The site on this SAM-dependent methyltransferase from Pseudomonadota posed a problem of charge and shape. Much of it consisted of loops bearing lysine, arginine and small polar residues, with few large hydrophobic groups among them. Such side chains are well solvated, and a binder has to compensate for the water it displaces.

Target sequence: MATDFEDACERHWQDAEILFRQERWANADHLYGFSAESGLKKLMLAFGMPFDTNKDMPSNTNDKKHIDTIWLRYETYRSGRCVTDYLLPSDNPFDDWRASQRYTHQQNFTQMTAEKHRNGAKQVQNILKQAKTDGAI

Starting minibinder, 73 residues: NKELLRLLKKAKKLIDKFKASGGEDRSLEKEGKAQADKVYQLIDKMSDDEYKAAKKSMGGYVDEMEDEMDNLL

This is the structural model for those sequences.
Amino acid sequence: MATDFEDACERHWQDAEILFRQERWANADHLYGFSAESGLKKLMLAFGMPFDTNKDMPSNTNDKKHIDTIWLRYETYRSGRCVTDYLLPSDNPFDDWRASQRYTHQQNFTQMTAEKHRNGAKQVQNILKQAKTDGAI
Amino acid sequence: NKELLRLLKKAKKLIDKFKASGGEDRSLEKEGKAQADKVYQLIDKMSDDEYKAAKKSMGGYVDEMEDEMDNLL
């Protein structure tokens, strides 16, 4: 099975929005993180991130990371291709997101937590849409 | 394969300790991430044939550990 970052980004966003509307903060929050990570990795591929199709993984260990790290890694690739387009804020809305949180009791997640990460994922959605319109992806 | 197995075993010990701490020990988290980086640096240097052979010879342990390291990273 091959990685498809664009599908993963959209699928996780759609499911997160359903869970958010149902006030399922913990799982909505987690899927917003995966959505944003996938979207940025799609953009990073388009901007030159090396990818090993035989191993189905990025070729650089620094890119084998989750959204808490990828937010900053993205800029490395974007700035090599673009002066002002596809910018993300330098403040990482996912600096408190961790994959291991999928094991954490749901009481630790609030609407506020999920909204912070939803807003970050929305920024990625907007950049991805613009990049598609521009033909950059 | 012997070096990969050695690095994977070290990673497993760190991940197991981190899980035993309830996922709260930031020092173990940092050490585990660093060890996972070393494993992936070695994998990145392996040819496709070496990588396939390692996965076959270890009976799914490479796949299991990639999942565990992904969960940490």
């Amino acid at each position: 099975m091959a990685t498809d970052f664009e599908d993963a980004c959209e699928r996780h966003w759609q499911d997160a929005e359903i869970l958010f509307r149902q006030e399922r903060w913990a799982n909505a929050d987690h899927l917003y993180g995966f959505s944003a990570e996938s979207g940025l990795k799609k953009l990073m591929l388009a901007f030159g991130m090396p990818f090993d199709t035989n191993k189905d993984m990025p070729s650089n260990t620094n890119d084998k990371k989750h959204i808490d790290t990828i937010w900053l890694r993205y800029e490395t690739y974007r700035s090599g291709r673009c002066v002002t387009d596809y910018l993300l804020p330098s403040d990482n809305p996912f600096d408190d997101w961790r994959a291991s949180q999928r094991y954490t009791h749901q009481q630790n997640f609030t609407q506020m937590t999920a909204e912070k990460h939803r807003n970050g994922a929305k920024q990625v959605q907007n950049i991805l849409k613009q990049a598609k319109t521009d033909g950059a992806i | 394969n012997k070096e990969l197995l050695r690095l994977l075993k070290k990673a497993k010990k760190l991940i197991d300790k981190f899980k035993a701490s309830g996922g709260e020990d930031r020092s173990l988290e940092k050490e585990g991430k660093a060890q996972a980086d070393k494993v992936y640096q070695l994998i990145d240097k392996m040819s496709d044939d070496e990588y396939k052979a390692a996965k076959k010879s270890m009976g799914g342990y490479v796949d299991e550990m990639e999942d565990e390291m992904d969960n940490l990273l």

All structures and effects were computed, by predicting and comparing interfaces, rather than measured. In the starting model, helix 2 of the binder ran past target K55, M57, T61, K64, K65 and R98. Helix 3 met target N54 and K55, and helix 4 reached target H66 and R102. Each step was made on the best design so far, called the parent, and compared with it.

## Step 1: positions 43 and 51

Binding was assessed for I to F at position 43 with Y to A at position 51, and was predicted to be weaker than the parent's. Binder I43 in helix 2 and Y51 in helix 3 had both rested against target K55. The variant could not be placed reliably, so crowding by phenylalanine and loss of the tyrosine ring both remained possible causes. The parent was kept.

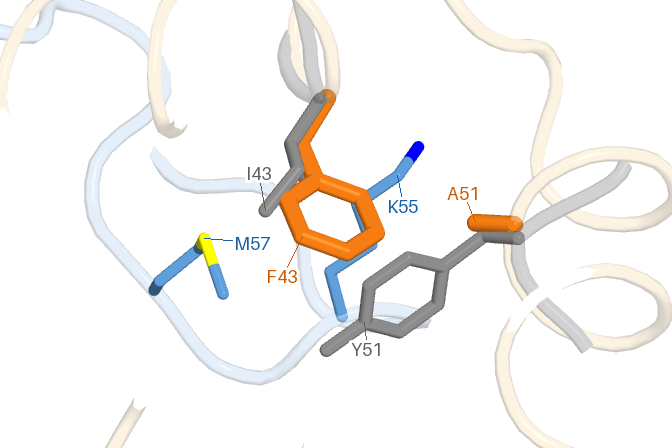
I to F at position 43 and Y to A at position 51, laid onto the parent's pose near target K55 and M57, with old side chains gray, new ones orange and target residues blue. Throughout, dashed lines are the polar contacts of just the one model drawn; the text goes by what most predictions agree on, which may be fewer bonds.

## Step 2: positions 37 and 46

With D to N at position 37 and M to F at position 46, the binder was expected to bind less tightly. Binder D37 in helix 2 had lain against target T61 and formed a salt bridge with K65, while binder loop residue M46 made a backbone hydrogen bond to target K55. Asparagine lacks the charge for that bridge, but no dependable complex emerged and neither substitution could be singled out. Both were dropped.

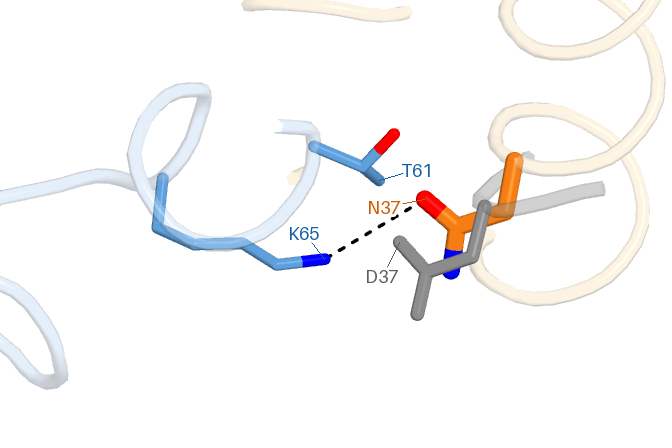
D to N at position 37, with target T61 and K65.

## Step 3: position 37

The interaction made by the variant with D to E at position 37 lost predicted strength against the parent, which was retained. Glutamate kept the charge that had paired with target K65 but added a methylene group. Its placement was uncertain, though the result suggested that length mattered as well as charge.

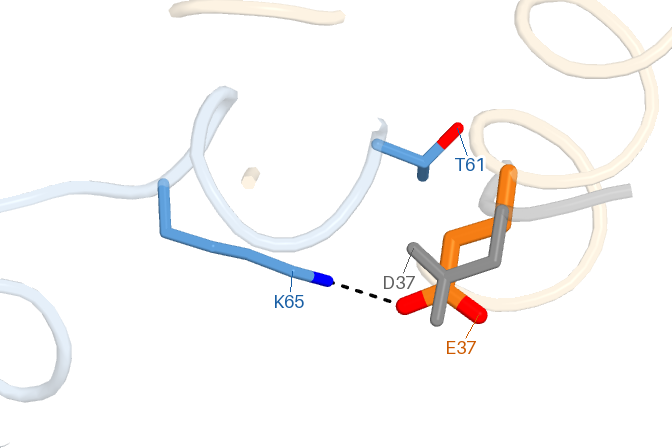
D to E at position 37, with target T61 and K65.

## Step 4: position 37

As for D to Y at position 37, it weakened predicted affinity and was set aside. A bulky, neutral ring could not reproduce the salt bridge to target K65 and may have fitted poorly beside T61, although the model gave no trustworthy arrangement to inspect.

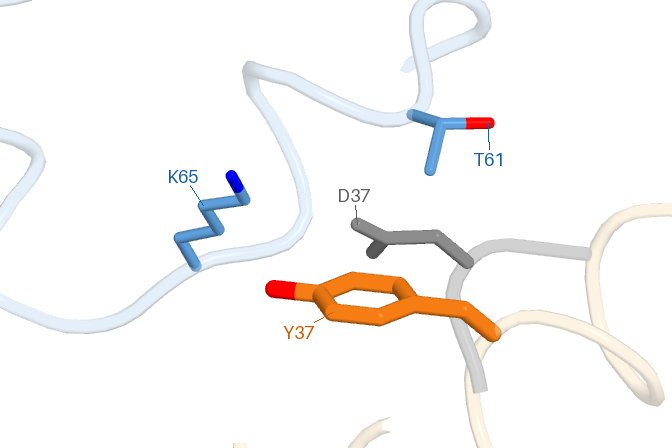
D to Y at position 37, with target T61 and K65.

## Step 5: positions 70 and 72

Set against the parent, the variant with D to N at position 70 and L to I at position 72 was predicted to bind tighter. In helix 4, N70 preserved the aspartate's hydrogen bonding to target H66, which evidently needed no negative charge. I72 lay against target Y103, whereas leucine had found no consistent partner, and binder Y40 gained contact with target T61. The added packing was a plausible cause, and the two substitutions were carried forward together.

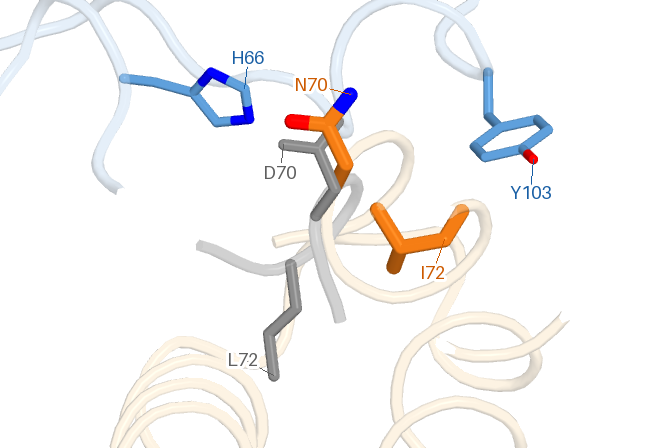
D to N at position 70 and L to I at position 72, with target H66 and Y103.

## Step 6: position 23

When G to F at position 23 was assessed, the variant was predicted to bind far more strongly than the parent. The glycine, in a binder loop, had only grazed target S100, whereas phenylalanine settled against both S100 and Y103. The ring probably helped by covering one of the site's few aromatic surfaces and shielding it from water. F23 joined the parent.

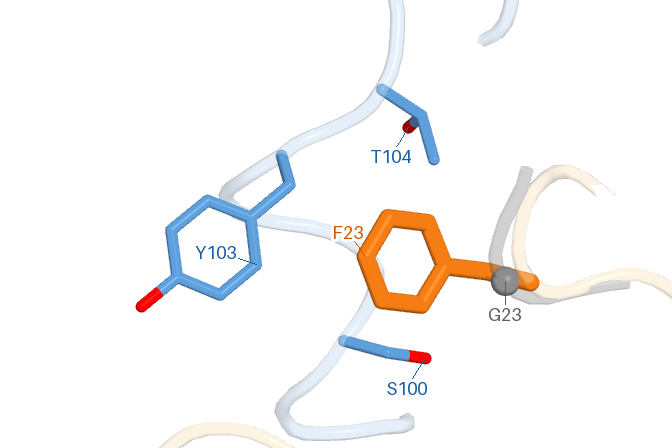
G to F at position 23, with target S100, Y103 and T104.

## Step 7: positions 33 and 71

With K to E at position 33 and N to E at position 71, binding was expected to be less tight. Binder K33 in helix 2 had sat near the like charge of target R98, but in this parent it also formed a salt bridge with target D68. E33 engaged neither. In helix 4, E71 still lay against target R102 and Y103, but the hydrogen bond moved from R102 to Y103. Neither new acid formed a salt bridge with the nearby arginines, and neither was kept.

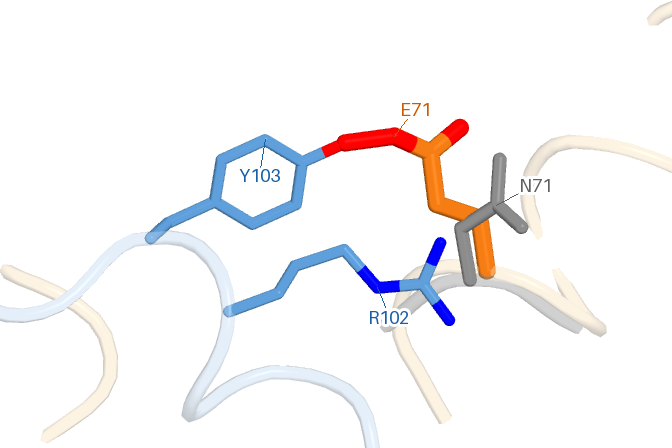
N to E at position 71, with target R102 and Y103.

## Step 8: positions 48 and 52

The interaction made with D to S at position 48 and K to Q at position 52 gained predicted strength over the parent. In helix 3, S48 stayed against target N54, giving up the aspartate's hydrogen bond to it and salt bridge to K55, but also removing a negative charge near target D52. Binder Q52 hydrogen-bonded to the backbone of target N54, where lysine had made no lasting contact. Binder I43 added a backbone hydrogen bond to target K55 and packing against M57. Reduced charge repulsion at either position may have contributed, and both substitutions were carried forward.

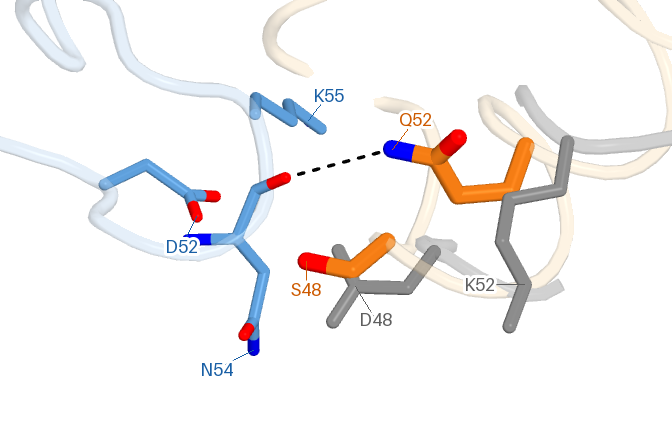
D to S at position 48 and K to Q at position 52, with target D52, N54 and K55.

## Step 9: positions 51 and 73

Taken together, Y to I at position 51 and L to A at position 73 greatly weakened predicted affinity. Binder Y51 had leaned on target K55, while the terminal L73 had only brushed target H66 and A99. A flat ring can lie along a lysine's methylene chain, so its loss was a reasonable suspect, but the paired change and an unreliable model left this unproven. The parent stood.

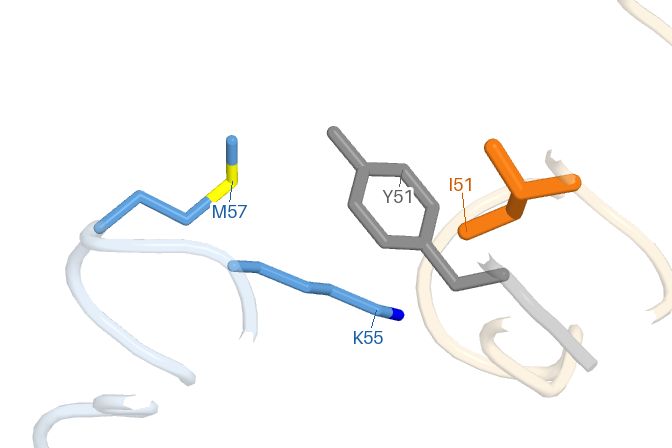
Y to I at position 51, with target K55 and M57.

## Step 10: position 52

Compared with the parent, the variant with Q to T at position 52 was predicted to bind about the same. The shorter threonine lost the hydrogen bond to the backbone of target N54, and binder I43 parted from target M57. Neither contact therefore seemed essential, nor likely to explain step 8 alone. Q52 was retained.

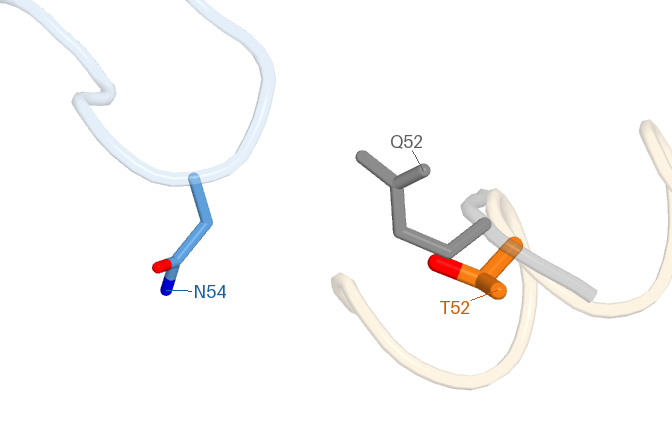
Q to T at position 52, with target N54.

## Step 11: position 37

Binding was assessed for D to Q at position 37 and was computed to be far weaker than the parent's. Glutamine still lay against target T61 but made no salt bridge with K65. Binder Y40 also lost its packing against T61, and binder Q41 its backbone hydrogen bond to that residue. The longer, neutral side chain appeared to disturb this stretch of helix 2, and it was discarded.

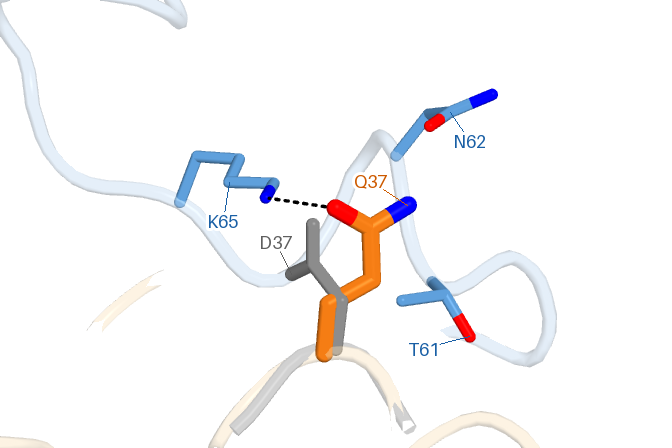
D to Q at position 37, with target T61, N62 and K65.

## Step 12: position 44

With D to L at position 44, the binder was expected to bind about as tightly as before. D44 in helix 2 had hydrogen-bonded to target T61 and paired with K64. Leucine instead nestled against target D52, M57 and S59, with a backbone hydrogen bond to K55. Nearby hydrogen bonds to target T61 and N54 were rearranged, and binder I43 left target M57. New packing apparently offset the lost polar contacts, and the parent was kept.

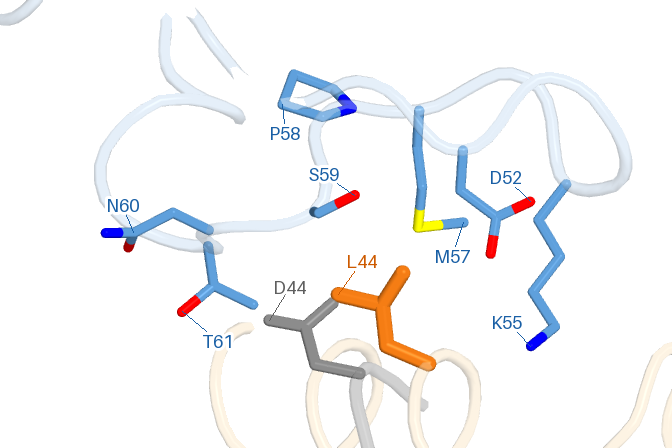
D to L at position 44, with target residues including D52, K55, M57, S59 and T61.

## Step 13: position 47

The interaction made with S to E at position 47 lost much of its predicted strength. Binder S47, in the loop before helix 3, had hardly reached target K55, and the variant had no reliable placement, so the contacts did not explain the result. Serine often caps the start of a helix, and such a role may have been lost. S47 stayed.

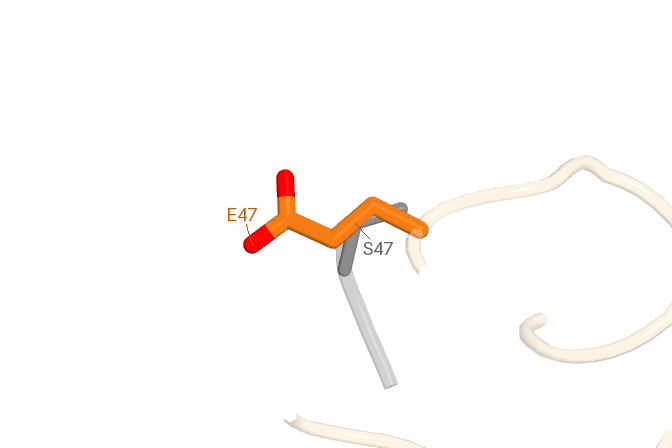
S to E at position 47, laid onto the parent's pose, with no target residue close enough to be drawn.

## Step 14: position 37

In the case of D to G at position 37, predicted affinity fell. Glycine lost the salt bridge to target K65, scarcely met T61 and may also have loosened helix 2. Since removing the side chain was unfavorable too, crowding alone seemed unable to explain the preference for aspartate, which was retained.

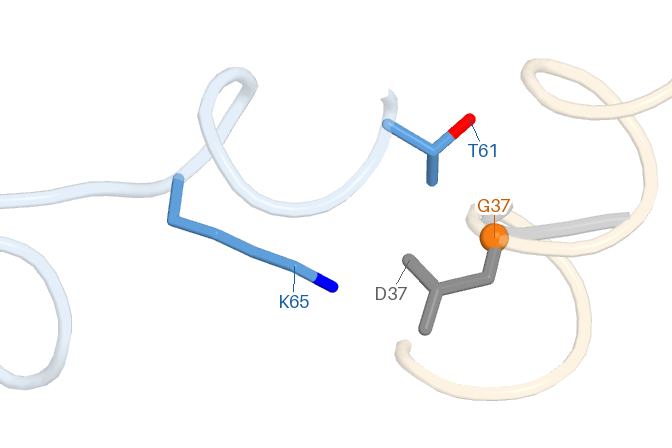
D to G at position 37, with target T61 and K65.

## Step 15: position 72

Side by side, the variant with I to M at position 72 and the parent were predicted to bind about equally. Methionine rested against target Y103 as isoleucine had, suggesting that this contact accepted more than one hydrophobic shape. I72 was kept.

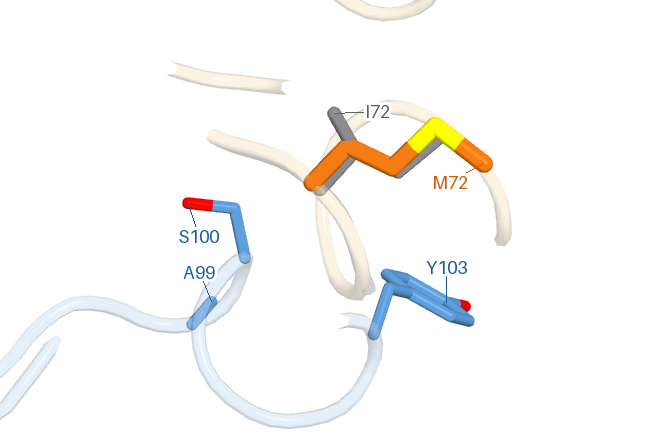
I to M at position 72, with target A99, S100 and Y103.

## Step 16: positions 43 and 72

When I to M at position 43 was assessed with I to L at position 72, the variant was predicted to bind far less strongly than the parent. Binder M43 kept the backbone hydrogen bond to target K55 but lost the packing against K55 and M57, and binder Y40 also left M57. L72 still met target Y103. The contacts pointed toward position 43, but the return to leucine undid part of step 5 and could not be excluded. Neither substitution was adopted.

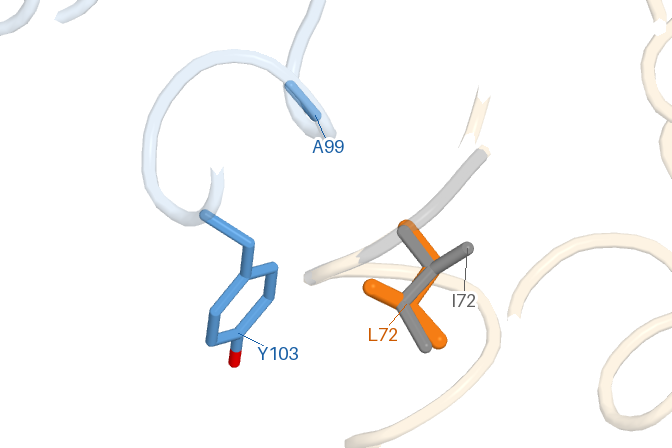
I to L at position 72, with target A99 and Y103.

## Step 17: positions 51 and 72

With Y to H at position 51 and I to P at position 72, the binder was expected to bind much less tightly. The original side chains had rested on target K55 and Y103, respectively, and no credible complex was obtained for the variant. Histidine offers a smaller, more polar ring, and proline could have distorted the end of helix 4. Either might have been responsible, and both were dropped.

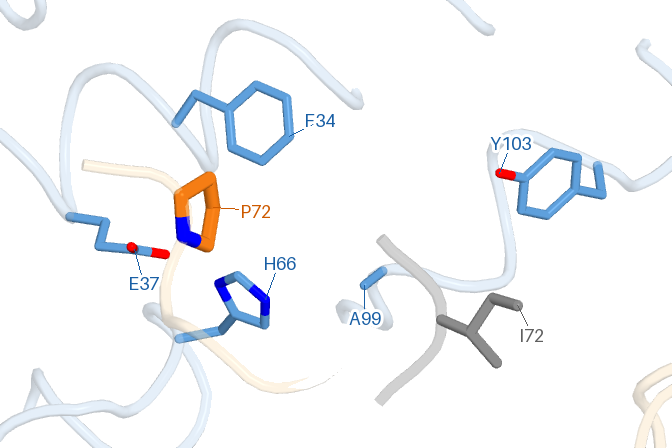
I to P at position 72, laid onto the parent's pose, with target F34, E37, H66, A99 and Y103.

## Step 18: positions 48 and 70

The interaction made with S to T at position 48 and N to Y at position 70 lost a great deal of predicted strength. Binder T48 still touched target N54. Y70 kept the backbone hydrogen bond to target H66 but replaced the other hydrogen bond with packing. Farther off, binder Q41 and Q52 lost hydrogen bonds to target T61 and N54, and binder I43 left target M57. The binder may have shifted to accommodate added bulk, though the two effects were not separated. The parent was retained.

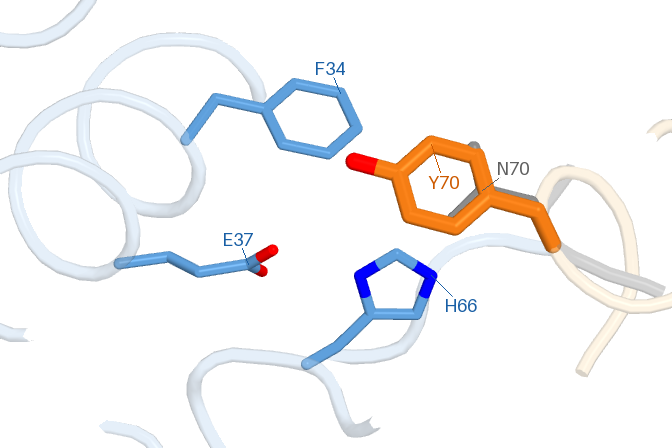
N to Y at position 70, with target F34, E37 and H66.

## The final design and the preferences of the site

The best design was the one formed in step 8, and it was predicted to bind far more strongly than the start. It carried G to F at position 23, D to S at position 48, K to Q at position 52, D to N at position 70 and L to I at position 72.

Final sequence: NKELLRLLKKAKKLIDKFKASGFEDRSLEKEGKAQADKVYQLIDKMSSDEYQAAKKSMGGYVDEMEDEMNNIL

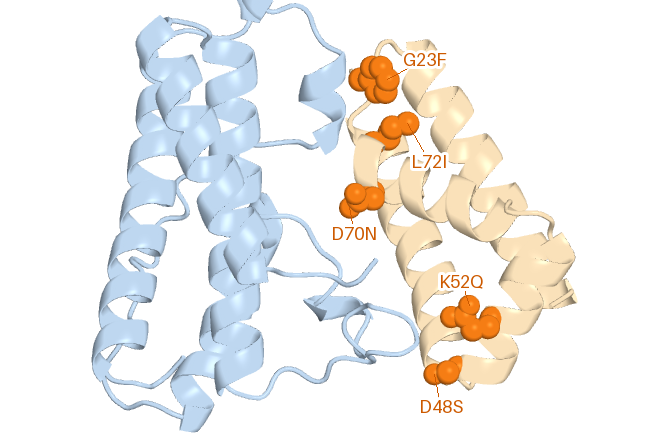
The final complex, with the target pale blue, the binder pale orange and side chains that differ from the start as orange spheres.

The predictions favored hydrophobic cover over target S100 and Y103. Phenylalanine at binder position 23 gave the only gain traced to a single substitution, and isoleucine or methionine served about equally at position 72. Along helix 2, they favored a short acid at position 37, facing target T61 and K65, over longer, neutral or absent side chains.

Evidence from paired substitutions was less direct. It favored isoleucine at position 43 and tyrosine at position 51 against target K55, a small neutral residue at position 48 near target D52 and N54, and asparagine at position 70 to hydrogen-bond with target H66. It also supported keeping binder K33 and N71 opposite target D68 and R102. Positions 44 and 52 were more permissive, accepting leucine and threonine, respectively.

The predictions argued against replacing binder D37, disturbing the packing around target K55, or adding acids merely because the site was rich in basic residues. Glutamate lowered predicted affinity at position 37, at position 47, and at positions 33 and 71 together, so charge appeared useful only where the side chain also suited the local geometry.